Engineer: The target is a DUF2470 domain-containing protein: MSHTRDLCDRTIDHITNSLGLAVLHNDRLTSAMDGSDVGSHRVLGIEGGVHLVYVGMTVEQFGLDSHMLFAFTPTSSPVPHFTLDAVLAGTQYAFHLDLIPRVDPGANLAYLDHCFAPLTEAHDACLELDGLTPAHLSPRQWQLMSAWMLAHRADEPGFASITPTVDTYRDHWLALVSFGVPDSATGGATPELLAARDAANRAAIFSPEVDPVWARVDQLLGTEVSQGIQASLRDASQGNV

The starting design is a 76-residue minibinder: KKSFSEAADEIEENAPSDSVFFDVAKAAALDMVEELADNADDDDDDDNDELQEKLLDVLEFFFGDDIDVDAFRELR

Modelled complex:
């Protein structure tokens, strides 16, 4: 069992048990290149609540072991989304850990202070861990996430050392899900504005135009399966995407 | 024939690293070139053949539009 899978599995299990999520979709992924089993695509959820999308791919031909999860709050909620992505390629690890804002933090200081500022100590401590190197992301990709995003390459001991940081982000996010965001911290956002912003944001995040990884997923899994995964990331509540 | 130094330079210059996924794949490809270079003074051809094949597979899948993968088949 791999460090990347173990981290993602423990995170998914904790969220699932805390929120009572049920398996809504669970497909085996098959390589369009050689017909081999390369992983799974899962959607977990609860009606009117959080929906979690997991994509795991192990491709031994490339020495690739990739595990990604996004836990989405309801479209009318101001509570940020949670994401963890953990990748091993050869002997190089990488991870991406973030809360994805539903309200613009740059224009809403109360939202920033409520949802993100409490992560600052864990964020800054992670930057001091041995064996981490900042991953290269474009300004365009960074703009679609948050300023508290952690995105790094790591050696094996460095990757193993991030578990407390992931747990802290997860637990903070679960507290936000449980207790909500005060109306005074939402900048006057209506449910309709929250839903529209979320749809536009997720359409950008999970777009081949913004993230070229999707062209590679098309090659590996075939366009239909790849587009189905992208659709579930844009709207996990539909159940058939 | 492309040298190991020229191979590393070509990957550095031409392989995109504009996401976590591509950044880690690029770093892995550079590690493979370095390992092949270190092993070039060694007689263990079987392990290097597997590593060379994996390097070509990685370059073609991740960077096939950016790099002439065939030029990496015989490194020295």
């Amino acid at each position: 069992m791999s460090h990347t899978r173990d981290l993602c599995d423990r995170t998914i299990d904790h969220i699932t048990n805390s929120l009572g999520l049920a398996v809504l979709h669970n497909d085996r992924l098959t390589s369009a290149m050689d017909g081999s089993d390369v992983g799974s695509h899962r959607v977990l959820g609860i009606e009117g609540g959080v929906h979690l999308v997991y994509v795991g791919m192990t491709v031994e031909q490339f020495g690739l072991d990739s595990h990604m999860l996004f836990a989405f709050t309801p479209t009318s909620s101001p509570v940020p989304h949670f994401t963890l992505d953990a990748v091993l390629a050869g002997t190089q690890y990488a991870f991406h850990l973030d809360l994805i804002p539903r309200v613009d933090p740059g224009a809403n200081l109360a939202y920033l202070d409520h949802c993100f500022a409490p992560l600052t100590e864990a964020h800054d401590a992670c930057l001091e861990l041995d064996g981490l190197t900042p991953a290269h992301l474009s300004p365009r990709q960074w703009q679609l996430m948050s300023a508290w995003m952690l995105a790094h390459r790591a050696d094996e001991p460095g990757f193993a050392s991030i578990t407390p940081t992931v747990d802290t982000y997860r637990d903070h996010w679960l507290a936000l899900v449980s207790f909500g965001v005060p109306d005074s911290a939402t900048g006057g956002a209506t449910p309709e504005l929250l839903a529209a912003r979320d749809a536009a944001n997720r359409a950008a995040i999970f777009s081949p135009e913004v993230d070229p990884v999707w062209a590679r997923v098309d090659q590996l899994l075939g366009t239909e399966v790849s587009q189905g995964i992208q659709a579930s990331l844009r709207d996990a509540s539909q159940g058939n995407v | 024939k492309k040298s190991f130094s020229e191979a590393a330079d070509e990957i550095e210059e031409n392989a995109p690293s504009d996401s976590v996924f591509f950044d880690v794949a690029k770093a892995a490809a550079l590690d493979m070139v370095e390992e092949l270079a270190d092993n070039a003074d060694d007689d263990d051809d079987d392990d290097n053949d597997e590593l060379q094949e994996k390097l070509l597979d990685v370059l073609e899948f991740f960077f096939g539009d950016d790099i002439d993968v065939d030029a990496f088949r015989e490194l020295r």

Where do they meet?

Analyst: The binder's second helix lies across the target's strand residues Val87 to Ala94, near Arg153, and the loop before that helix reaches target His136 and Gln141. Its third helix meets target Gln61, Phe62 and Arg216. All structures here, and all verdicts on whether binding rises, falls or holds, are computed rather than measured.

Engineer: Does F22E+V24A+V58A strengthen binding?

Analyst: No, predicted binding gets weaker. Binder Phe22 packs against target Pro212, Val213 and Arg216, while glutamate keeps only Pro212. The alanines hardly reach the target's strands or its Phe62. Lost nonpolar contact probably outweighs a new salt bridge from binder Asp65 to target Arg216.

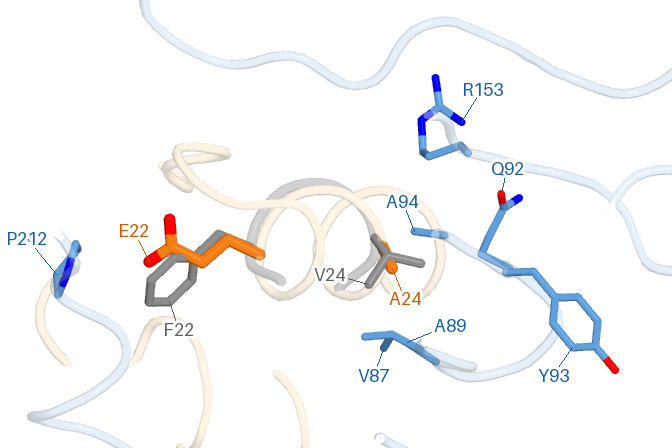
V24A and F22E near target Val87, Ala94 and Pro212, with old side chains gray, new ones orange and target residues blue. Here and below, any dashes link polar atoms that lie close in one sampled model; the text goes by what most predictions agree on, which may be fewer bonds.

Engineer: After D18R+D57T, does binding go down?

Analyst: Yes, in the prediction it does. Binder Arg18 rests on target Pro212 but loses Asp18's backbone hydrogen bond to target Gln141. Binder Thr57 keeps Asp57's packing without its hydrogen bond to target Gln61. Either loss could matter.

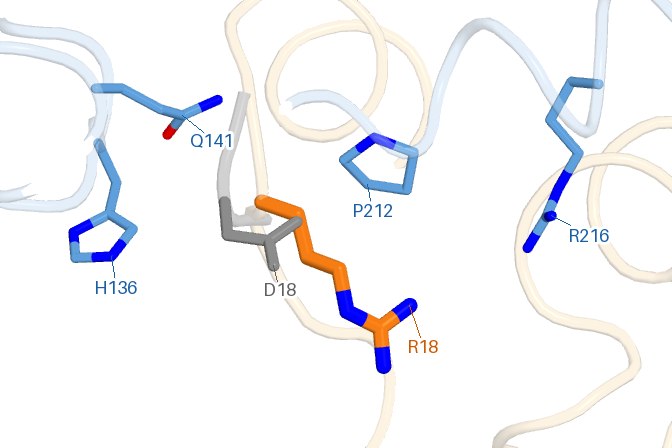
D18R with target His136, Gln141, Pro212 and Arg216.

Engineer: How does V24E+D57A+F61W change binding?

Analyst: It erodes predicted binding severely, and no reliable pose emerges, so the new contacts are unknown. Putting a charge where binder Val24 meets the target's largely nonpolar strand patch is a plausible cause, but the other mutations may contribute.

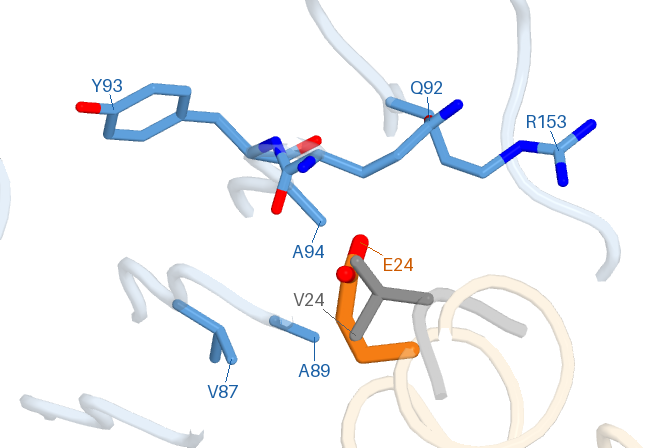
V24E with target Val87, Ala89, Gln92 and Ala94.

Engineer: Does S17Y+F61L retain, exceed or fall short of the current lead's binding?

Analyst: It is predicted to fall short. Binder Tyr17 leans on target His136, replacing Ser17's backbone hydrogen bond. Binder Leu61 keeps Phe61's partners and adds target Gln219, so the contacts give no clear explanation.

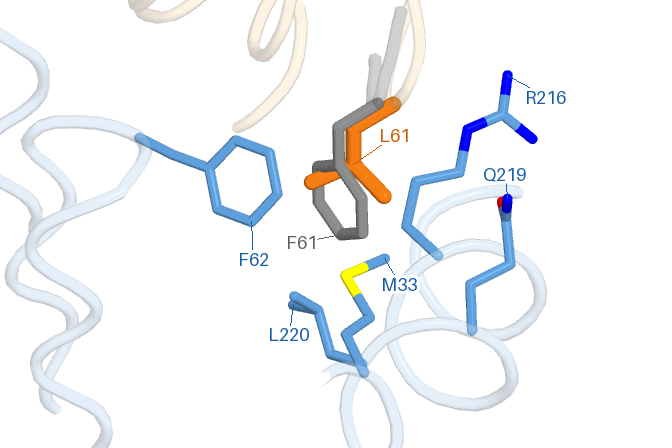
F61L with target Phe62, Arg216, Gln219 and Leu220.

Engineer: Does V20L+K54M make binding stronger?

Analyst: Yes, predicted binding strengthens, and this variant becomes the current lead. Binder Val20 touches target Ala94 and Leu137, whereas the longer leucine reaches Asp85, Ala94 and Phe95. Binder Lys54 only grazes the target, but uncharged methionine settles against its Phe62 and Gly63. Better packing at either position, or both, may explain the gain.

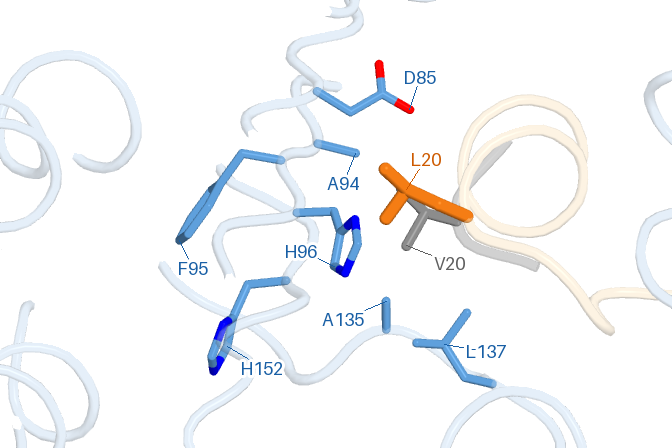
V20L with target Asp85, Ala94, Phe95 and Leu137.

Engineer: Does binding drop with A28V+M54K?

Analyst: Yes, the prediction drops sharply. Restoring binder Lys54 gives up the methionine's packing. Binder Val28 adds target Gln92 to alanine's contact with Ala89, but binder Asp31 loses its packing on that glutamine and its hydrogen bond to target Thr91, perhaps through crowding.

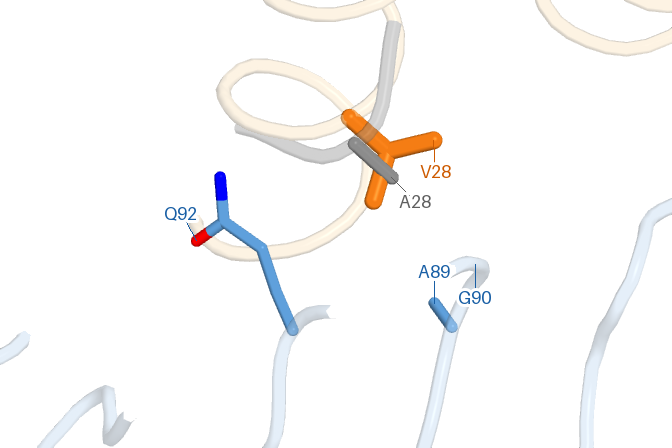
A28V with target Ala89, Gly90 and Gln92.

Engineer: What does L20I+A28L+D31P do to binding?

Analyst: It greatly erodes modelled binding. Binder Ile20 trades target Asp85 and Phe95 for His96 and Leu137, and binder Leu28 finds no new partner. Binder Pro31 abandons Asp31's hydrogen bonds to target Thr91 and Gln92, and proline may also distort the helix.

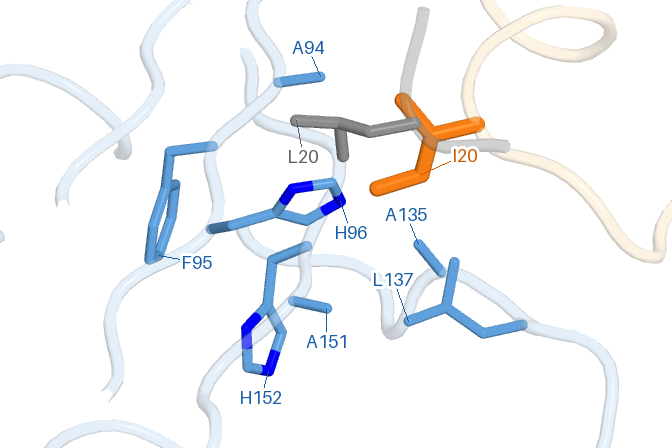
L20I with target Ala94, Phe95, His96 and Leu137.

Engineer: How does F22K+D23A+F62L compare with the current lead?

Analyst: It falls far short in the prediction. Binder Lys22 scarcely touches the patch that phenylalanine covers. Binder Ala23 loses Asp23's salt bridge with target Arg153 and its hydrogen bond to the backbone of target His136. Binder Leu62 swaps a backbone hydrogen bond to target Arg216 for packing. The losses at 22 and 23 look the likeliest causes.

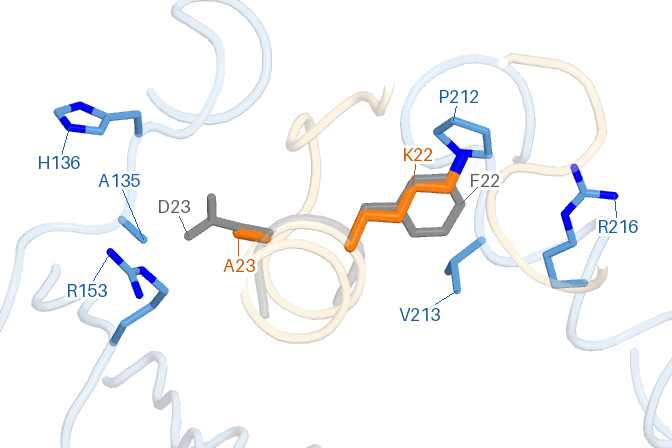
D23A and F22K with target His136, Arg153, Pro212 and Val213.

Engineer: Is binding strengthened by L20M+D57T+F62L?

Analyst: No, it is expected to weaken. Binder Met20 keeps leucine's partners and adds target His96, and binder Leu62 adds packing on target Arg216. However, binder Thr57 again lacks the hydrogen bond to target Gln61, and binder Asp31 loses its bond to target Thr91. Those polar losses may outweigh the packing.

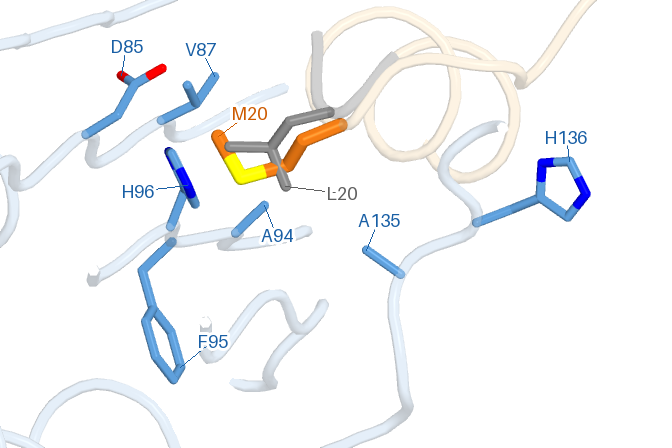
L20M with target Asp85, Ala94, Phe95 and His96.

Engineer: With D23E+V58E, does binding go down?

Analyst: Yes, computed binding goes down. Binder Glu23 preserves aspartate's interactions and adds a hydrogen bond to target His136. Binder Glu58 only brushes target Phe62, where valine packs. A charge beside that ring seems the likelier problem, though binder Ser17 and Leu20 also lose contacts.

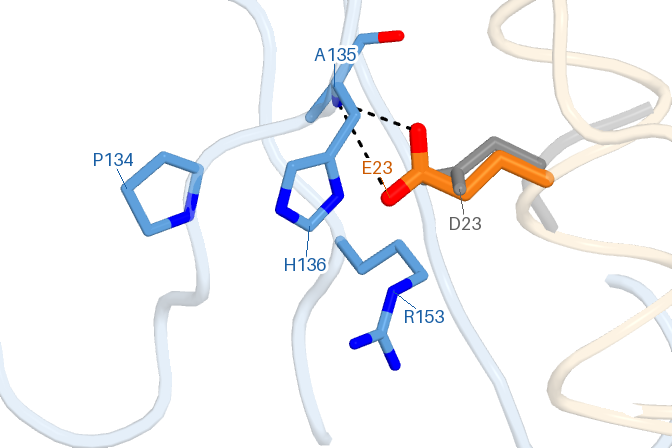
D23E with target Ala135, His136 and Arg153.

Engineer: Briefly, how does D23S+A28M affect binding?

Analyst: It erodes predicted binding heavily. Binder Ser23, short and neutral, holds none of aspartate's contacts, while binder Met28 still touches only target Ala89. Binder Leu20 also slips off target Asp85 and Ala94, suggesting that the helix shifts.

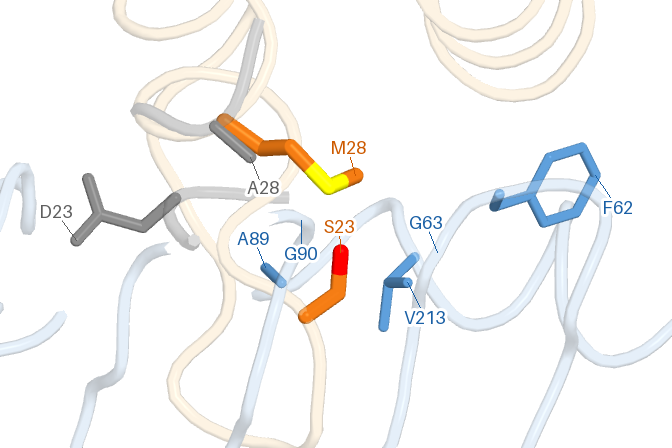
D23S and A28M with target Phe62, Ala89 and Val213, the old binder laid onto the new pose.

Engineer: Does D23T+F61L match, exceed or trail the current lead?

Analyst: Its predicted binding trails by a wide margin. Binder Thr23 still touches target Ala135 and Arg153, but forms neither the salt bridge nor the hydrogen bond to target His136. Binder Leu61 gains target Gln219 while losing the ring's packing on Met33, Arg216 and Leu220. Both mutations probably contribute.

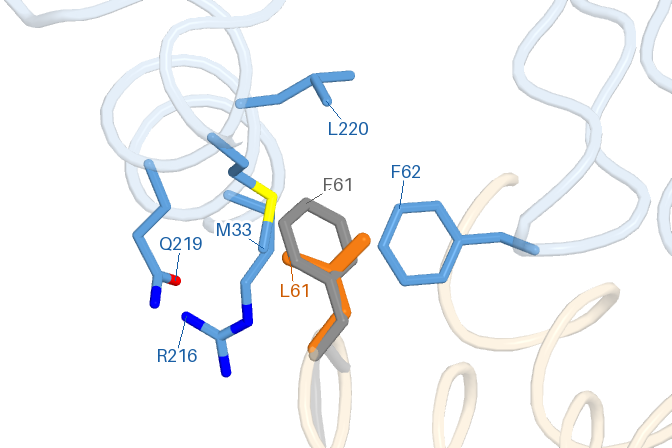
F61L with target Met33, Phe62, Arg216, Gln219 and Leu220.

Engineer: Does F21W+A27S strengthen binding?

Analyst: No, modelled binding stays about the same, and the current lead stands. Binder Trp21 keeps phenylalanine's partners, adds target Met57, Arg216 and Val217, and hydrogen-bonds to target Ser66. Binder Ser27 bonds to target Gln92 but leaves Arg153. Hydrogen bonds lost at binder Ser17 and Asp31 may offset the gains.

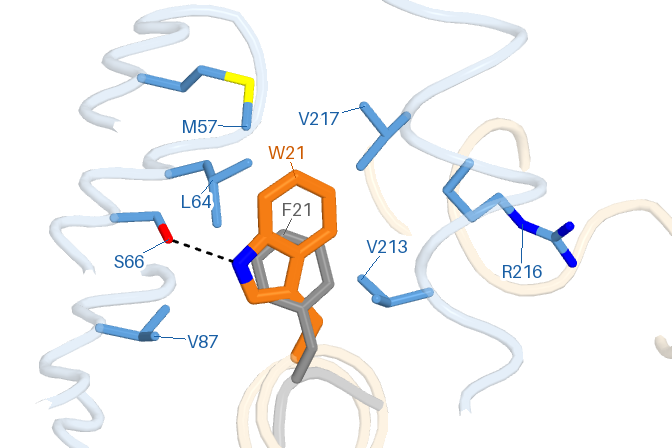
F21W with target Met57, Leu64, Ser66, Val213 and Val217.

Engineer: After F22V+M54T+F62E, is binding lower?

Analyst: Yes, it is predicted to be much lower. The shorter binder Val22 and Thr54 only skim target Pro212 and Phe62, respectively, where their predecessors pack. Binder Glu62 gains a salt bridge with target Arg216, which apparently cannot compensate.

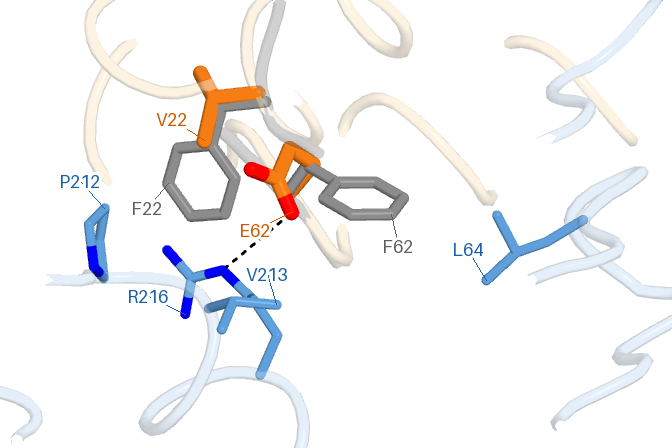
F22V and F62E with target Leu64, Pro212, Val213 and Arg216.

Engineer: How does S19G+F21M+A25M change binding?

Analyst: It boosts predicted binding, making this variant the current lead. Binder Ser19 has only glancing contacts, whereas Gly19 hydrogen-bonds through its backbone to target His136 and Gln141, as binder Ser17 and Asp18 lose their backbone bonds to them. Glycine's flexibility may help the loop fit. Binder Met21 keeps phenylalanine's packing on target Leu64, Val87 and Val213 but leaves Ser66. Binder Met25 just grazes target Phe62, Leu64 and Ala89, where alanine has no lasting contact. No single mutation can take the credit.

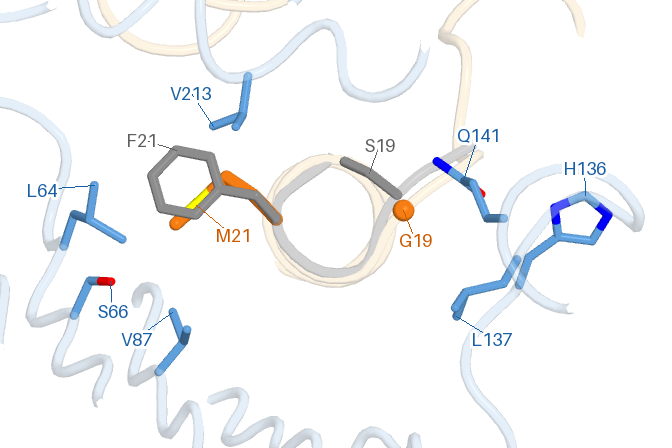
F21M and S19G with target Leu64, Val87, His136, Gln141 and Val213.

Engineer: Which design is best overall?

Analyst: That variant, carrying S19G+V20L+F21M+A25M+K54M. It is predicted to bind better than the start, with a confidently modelled interface: KKSFSEAADEIEENAPSDGLMFDVMKAAALDMVEELADNADDDDDDDNDELQEMLLDVLEFFFGDDIDVDAFRELR

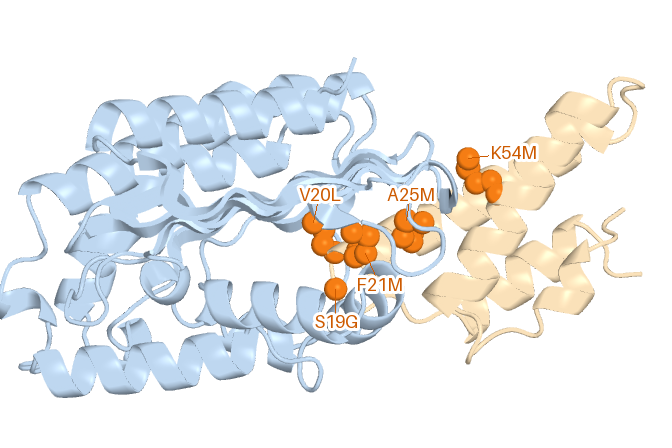
The final complex, with the target pale blue, the binder pale orange and side chains that differ from the start as orange spheres.

Engineer: What does this target want from a binder?

Analyst: The predictions favor nonpolar packing edged by hydrogen bonds, although every variant combines mutations, so individual preferences are inferred. Binder Leu20, Met21 and Val24 cover the target's strands, with room for a large ring at 21. Binder Phe22 covers target Pro212 and Val213, while binder Met54, Val58 and Phe61 gather around target Phe62.

Among polar contacts, they favor a carboxylate at binder position 23 for target Arg153 and His136, aspartates at 31 and 57 for target Gln92 and Gln61, and a loop with Gly19 whose backbone meets target His136 and Gln141. They argue against shrinking or charging binder positions 22, 24, 54 and 58, neutralizing 23, enlarging Ala28, or putting proline at 31. New salt bridges to target Arg216 do not appear to repay lost packing.